Substitutions in a minibinder against quinol monooxygenase YgiN

The target was the quinol monooxygenase YgiN from Acidobacteriaceae.

Target sequence: MAEVRVIARAVAREDKADELKALLSGLVVPTRAEAGCVYDDLFESNLPGIFVFNELWQSQAHLDAHAASSHFKQIFGKADQILAEPLEVNLLTAVG

Starting minibinder sequence: SEEAEFLKKMLELLREAMSKGDYDKARELMQYLFENSKDEYIQVYKGVDVSKFTDKEVEEMFEVLEKQIEDIIKKLESQ

All structures and binding outcomes described here were predicted computationally, and none was measured.

The first mutant combined Y45→E in binder helix 3 with M61→F in helix 4, and was predicted to bind worse than the starting design. Binder Y45 had rested against target G26, and binder M61 against target V29. The mutant could not be placed reliably on the target. Glycine leaves helix backbone exposed, a surface that a ring probably covers better than a carboxylate, but the effects of the substitutions could not be separated. The starting design was retained.

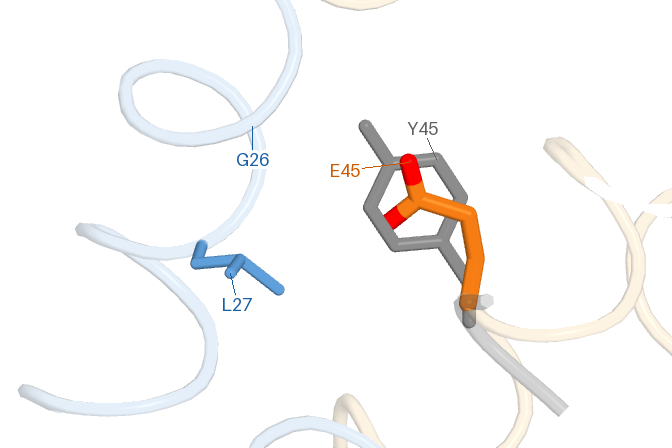
Y45→E, with the mutant overlaid on the earlier pose near target G26 and L27, showing the old side chain in gray, the new one in orange and target residues in blue. Throughout, dashed lines are the polar contacts of just the one model drawn; the text follows the consensus of the predictions, so the two can differ.

Engineered into the starting design, E57→Q in helix 4 tightened predicted binding. The glutamate had lain against target V29, whereas the glutamine also reached target A33. A neutral amide is less costly to shield from water than a carboxylate, which may have suited this nonpolar patch. This mutant became the running best.

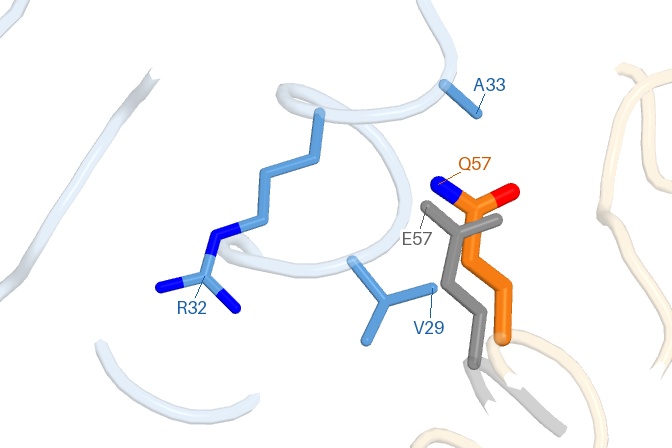
E57→Q beside target V29, R32 and A33.

G47→D, in the binder loop between helices 3 and 4, was roughly binding-neutral in the model. The glycine had only grazed target S70. The aspartate lay against it and formed hydrogen bonds with target S70, including its backbone, and target H71. Binder Y45 gained a hydrogen bond to the backbone of target G26 and contact with target P30. However, binder V44 left target K78, and binder K46 lost its backbone hydrogen bond to target S70. Gains and losses apparently cancelled, and the running best was unchanged.

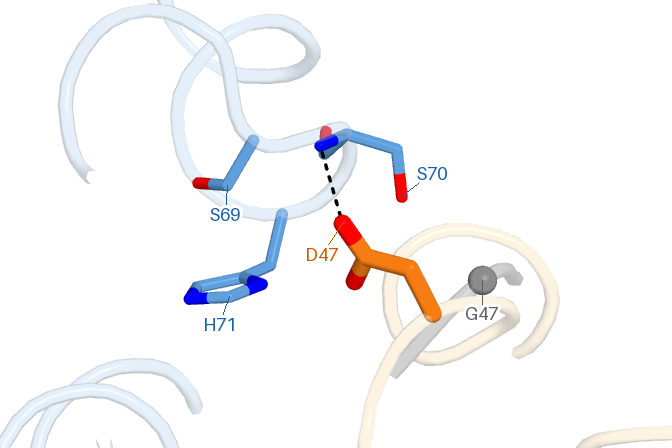
G47→D beside target S69, S70 and H71.

The loop mutant F53→M, modelled in complex with the target, was seemingly a weaker binder than the running best. The phenylalanine had covered target V29, P30 and A33, and the methionine no longer reached A33. New packing between binder E40 and target K78 did not compensate. A broad, rigid ring probably fitted this patch better than a narrow, flexible chain, and F53 was kept.

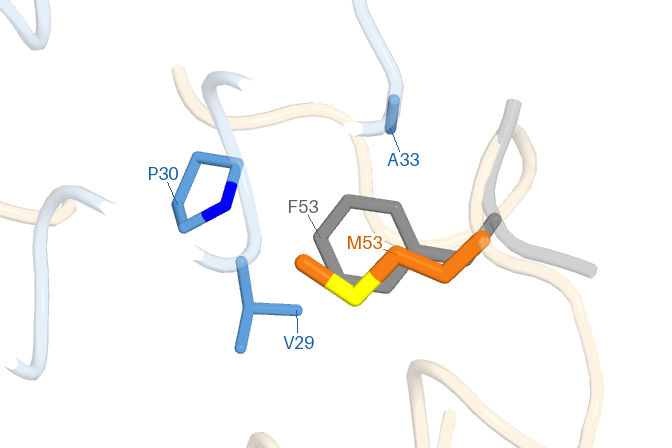
F53→M beside target V29, P30 and A33.

In comparison to the running best, the binder carrying V44→Y in helix 3 showed a loss of predicted affinity. The valine had contacted target Q74 and K78, and the tyrosine added target L23 and I75. Binder Y45, M61 and V64 gained packing against target L27, G26 and S25, respectively, while M61 lost target P30. These more extensive contacts did not explain the loss, although the bulky ring may have strained the fit. V44 was kept.

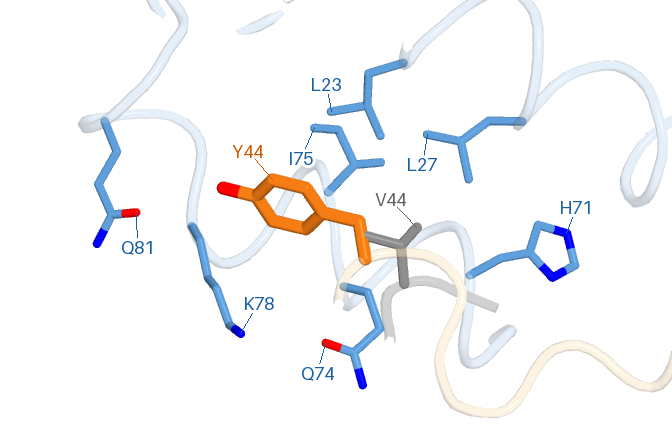
V44→Y among target L23, L27, H71, Q74, I75, K78 and Q81.

With Y41→W in helix 3 and F53→L in the loop, the modelled complex seemed far more loosely bound. Binder Y41 had hydrogen-bonded to target E19 and lain against target E19 and K78, while binder F53 had covered target V29, P30 and A33. No dependable binding mode emerged for the mutant. Tryptophan lacks the tyrosine hydroxyl and leucine lacks a flat aromatic face, so either change could have contributed. Neither was adopted.

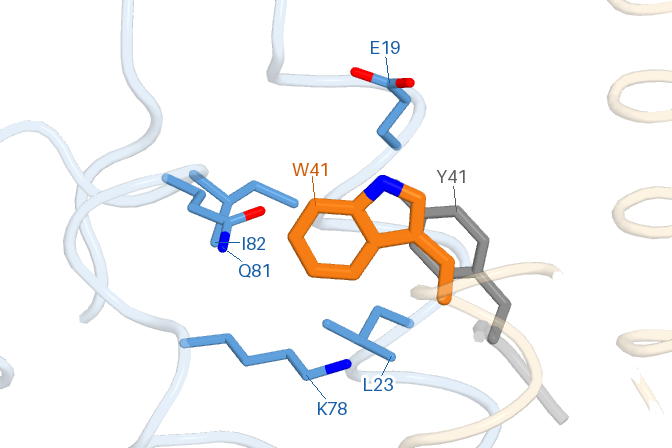
Y41→W near target E19, L23, K78, Q81 and I82.

When E40→S in helix 3 and F53→V in the loop were made together, the binder was predicted to bind far worse. Binder E40 had formed a salt bridge with target K78, which an uncharged serine cannot supply, and valine was probably too short to span target V29, P30 and A33. The mutant's position on the target was uncertain, and the loss could not be assigned to either substitution. The pair was discarded.

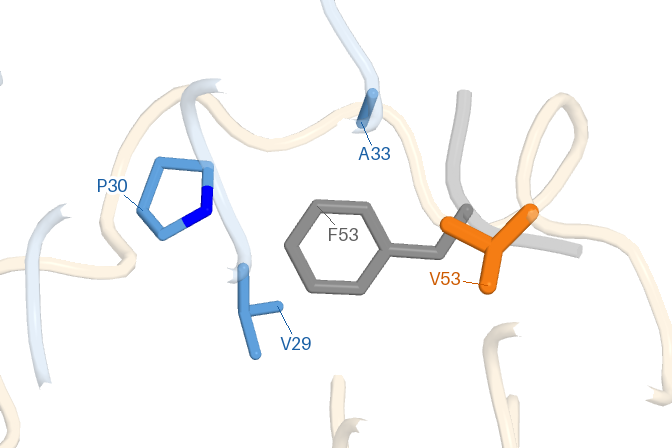
F53→V near target V29, P30 and A33.

Introduced into the running best, G47→D in the loop and V64→F in helix 4 greatly tightened predicted binding. The valine had scarcely reached target S25 and G26, whereas the phenylalanine settled against both. The aspartate again contacted and hydrogen-bonded to target S70. Binder Y45 gained a hydrogen bond to the backbone of target G26 and contact with target P30, while binder Y41 let go of target E19 and binder K46 lost its bond to target S70. Because G47→D alone had been about neutral in the same background, the gain probably depended on the ring filling the space over these small target residues, possibly with help from the aspartate. Both substitutions entered the running best.

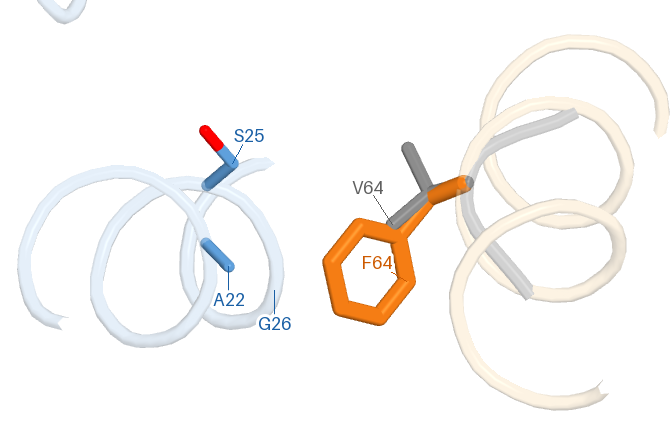
V64→F beside target A22, S25 and G26.

Y45→T in helix 3 with Q57→Y in helix 4 was a large loss for predicted binding. Binder Y45 had contacted target G26, P30 and I75 and hydrogen-bonded to the G26 backbone, and binder Q57 had touched target V29. The mutant had no well-defined placement. Threonine probably lacked the reach of the tyrosine it replaced, and a ring at position 57 may also have fitted poorly. Neither was carried forward.

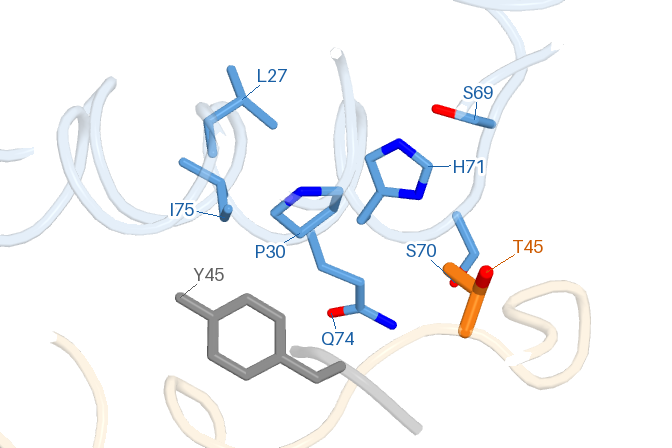
Y45→T, with the mutant overlaid on the earlier pose near target L27, P30, S70, H71 and I75.

The helix 4 mutant carrying E60→Q and F64→Q, modelled with the target, was seemingly a much weaker binder. Binder E60 had formed a salt bridge with target R32, and binder F64 had covered target S25 and G26. The new contacts could not be determined with confidence. A charge and a hydrophobic ring had been removed at once, so either might have mattered, and the running best stood.

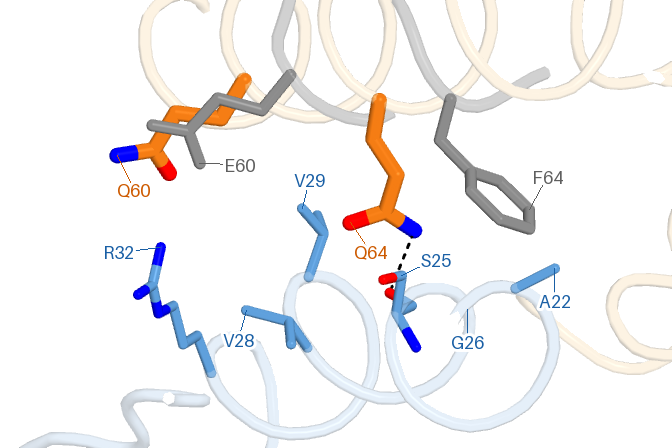
F64→Q and E60→Q near target A22, S25, G26, V28, V29 and R32.

Relative to the running best, the binder carrying Q57→N and M61→V in helix 4 showed a large loss of predicted affinity. Both original residues had contacted target V29, and the methionine had also reached target P30. No reliable arrangement of the complex was obtained. Both substitutions shortened a side chain, which may have left this nonpolar patch poorly covered. The pair was not retained.

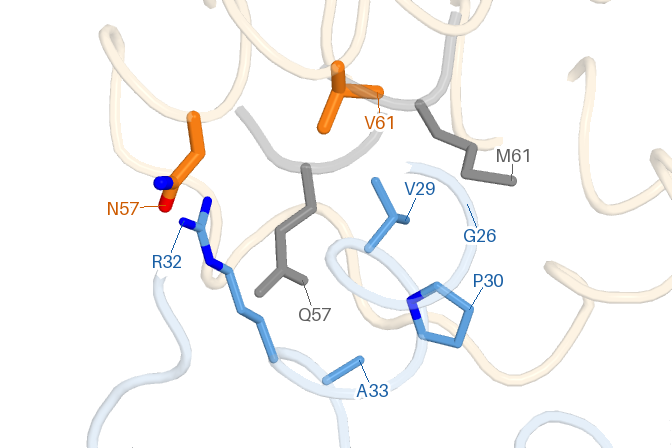
M61→V and Q57→N near target G26, V29, P30, R32 and A33.

With Y41→W in helix 3 and F53→I in the loop, the computed complex seemed much more loosely bound. Binder Y41 had by now rested against target L23 and K78, and binder F53 still against target V29, P30 and A33. The mutant could not be positioned with confidence and was dropped. Every replacement of F53 had accompanied a loss, consistent with a preference for the ring, although only F53→M had tested this in isolation.

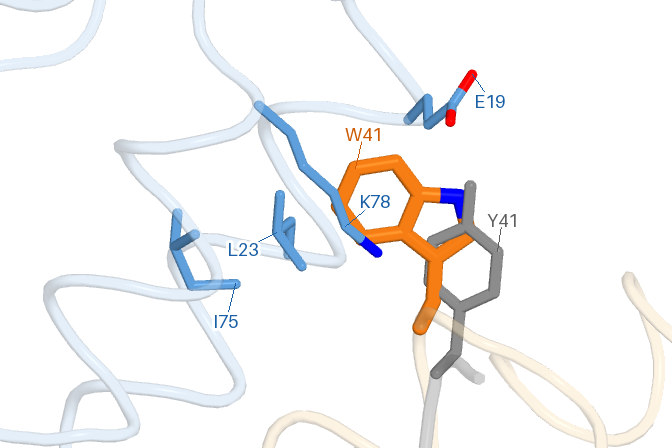
Y41→W near target E19, L23, I75 and K78.

When E40→D in helix 3 and F64→I in helix 4 were made, the binder was predicted to bind far worse. The glutamate had packed against target K78 and formed a salt bridge with it, but the shorter aspartate hardly reached it. The isoleucine kept contact with target S25 and lost target G26. Binder Y41 and V44 also left target K78, and binder E60 lost its salt bridge with target R32, although Y41 regained target E19. Preserving charge and hydrophobicity was apparently not enough when reach and shape changed. Neither substitution was kept.

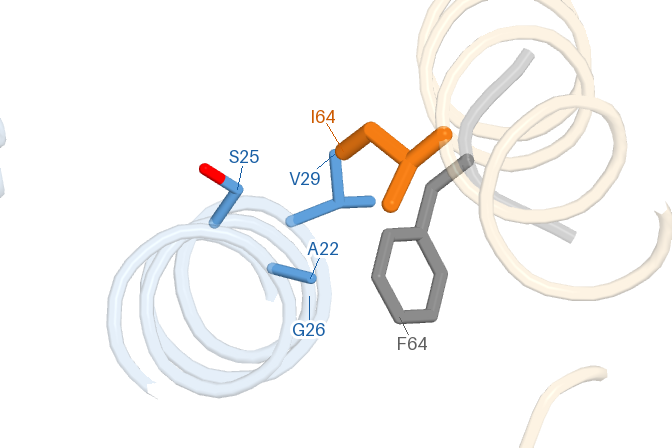
F64→I beside target A22, S25, G26 and V29.

Engineered into the running best, Q57→F in helix 4 greatly loosened predicted binding. The glutamine had contacted target V29, whereas the phenylalanine lay against target E19, A22, L23 and I82, with the binder docked differently. The ring may have fitted poorly at the original site or favored a competing hydrophobic patch. Its new contacts thus belonged to a less favorable arrangement, and Q57 was kept.

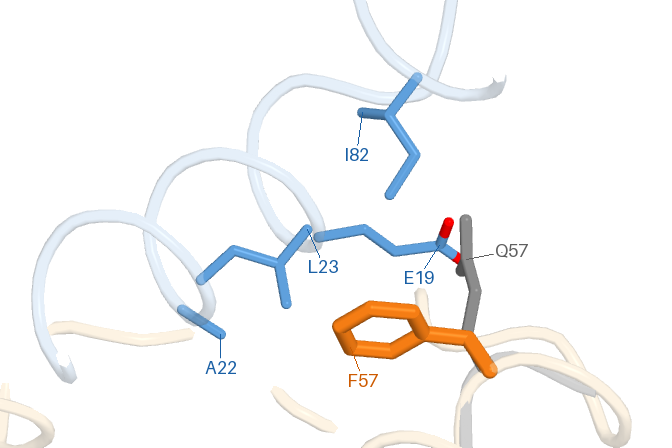
Q57→F, with the earlier binder overlaid on the new pose near target E19, A22, L23 and I82.

K56→E with M61→F, both in helix 4, was a gain for predicted binding. Binder position 56 made no persistent target contact before or after, and the phenylalanine contacted target V29 and P30 as the methionine had. Binder Y41 recovered its hydrogen bond and packing with target E19, and binder F64 extended to target A22. Binder V44 lost target Q74, and binder Y45 lost target P30 and its hydrogen bond to target G26. A more rigid side chain at 61 may have seated the helix better, and the charge reversal at 56 may have acted indirectly, but neither was tested alone. The result also suggested that Y45→E had been the liability in the first mutant. Both K56→E and M61→F entered the running best.

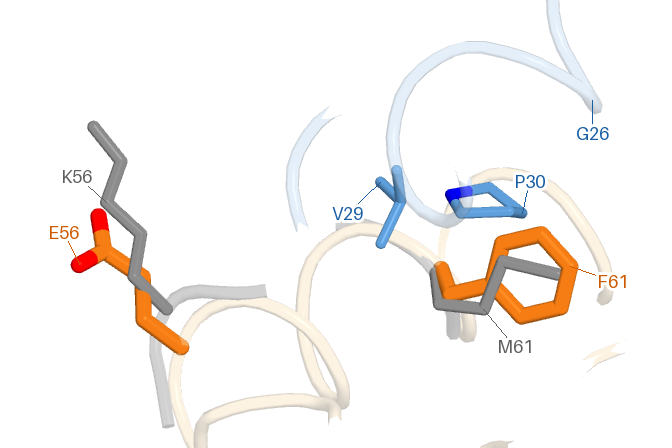
M61→F and K56→E, shown with target G26, V29 and P30.

The helix 4 mutant E60→L, modelled in complex with the target, was seemingly a far weaker binder. In the running best, the glutamate had only brushed target V29 and R32, and the mutant gave no trustworthy binding mode. Such slight contacts did not account for the size of the loss. Longer-range attraction to target R32 was one possibility, consistent with the earlier mutant containing E60→Q. E60 was kept.

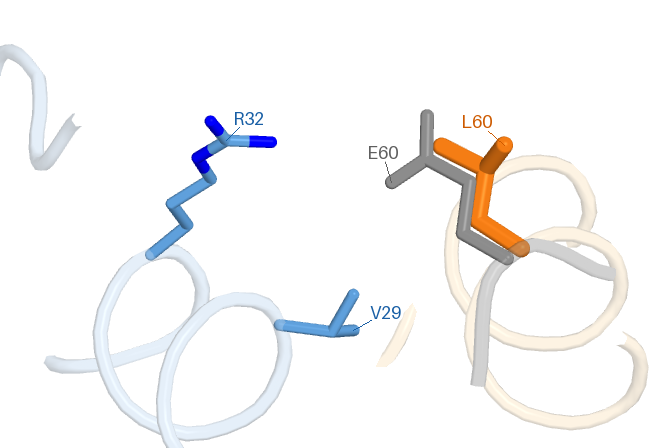
E60→L near target V29 and R32.

In comparison to the running best, the binder carrying Y41→H in helix 3 and V48→M in the loop showed a large loss of predicted affinity. The tyrosine had contacted target E19, L23 and K78 and hydrogen-bonded to E19, whereas the smaller histidine made no lasting contact. The methionine kept the valine's contact with target P30 and added target H71, but binder D47 lost its packing against H71 and binder F64 lost target A22. The vacancy at position 41 was a plausible cause, although crowding in the loop could not be excluded. The pair was discarded.

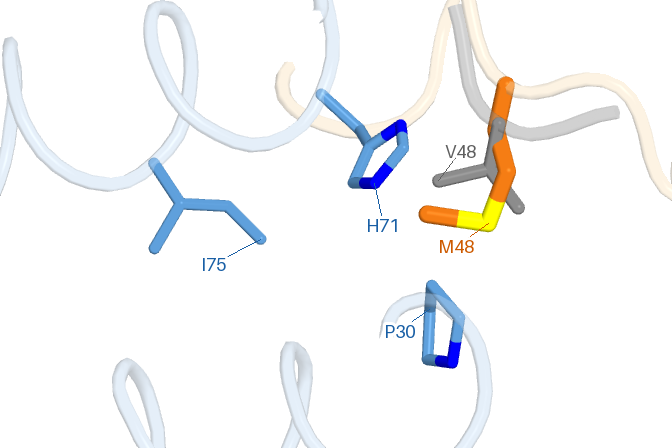
V48→M beside target P30, H71 and I75.

With Q68→L in helix 4, the modelled complex seemed about as tightly bound as the running best. The glutamine had made only marginal contact with target A22, and the leucine made none that persisted. Binder F64 also lost contact with target A22. Position 68 appeared to lie at the edge of the interface, where added hydrophobicity offered little, and the substitution was not adopted.

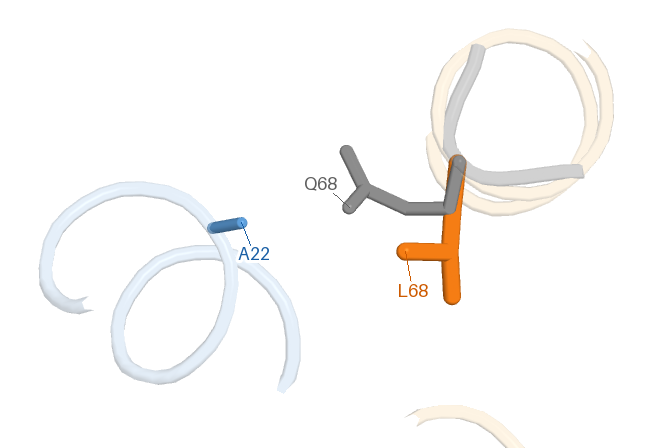
Q68→L near target A22.

The best design overall carried G47→D, K56→E, E57→Q, M61→F and V64→F. It was predicted to bind far better than the starting design, and its interface was modelled with confidence.

Final sequence: SEEAEFLKKMLELLREAMSKGDYDKARELMQYLFENSKDEYIQVYKDVDVSKFTDEQVEEFFEFLEKQIEDIIKKLESQ

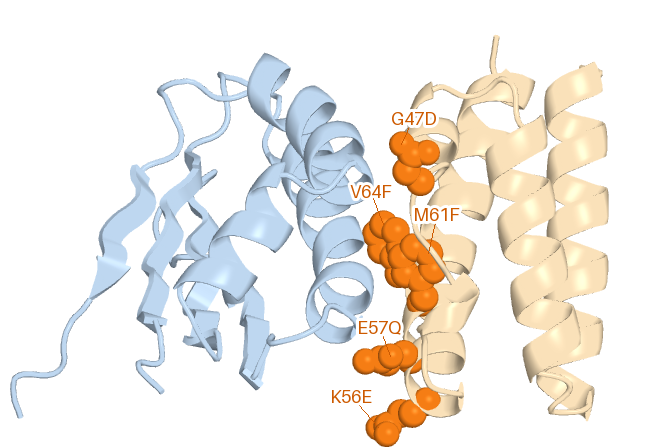
The whole final complex, with the target in pale blue, the binder in pale orange and the side chains that differ from the start as orange spheres.

Taken together, the predictions favored aromatic cover along the target helix running through A22, S25, G26, V29, P30 and A33. Binder F64 and Y45 lay over target G26, and binder F53 and F61 over target V29 and P30, with binder V48 also against P30. Support was most direct for F53 and F64, while F61 was beneficial only as tested alongside E56. At binder position 57, a neutral glutamine beside target V29 and A33 was preferred to either glutamate or phenylalanine.

On the other side of the interface, the favored binder had a glutamate at 40 long enough to pair with target K78, a tyrosine at 41 reaching target E19, L23 and K78, and a compact valine at 44 beside target I75 and K78. An aspartate at 47 hydrogen-bonded to target S70 but brought no clear gain alone. The predictions argued against a bulky ring at 44 or 57, against replacing the ring at 53, and against removing the acid at 60, despite its sparse contacts. From paired substitutions only, they also disfavored shortening E40 or giving up Y41, Y45 or F64.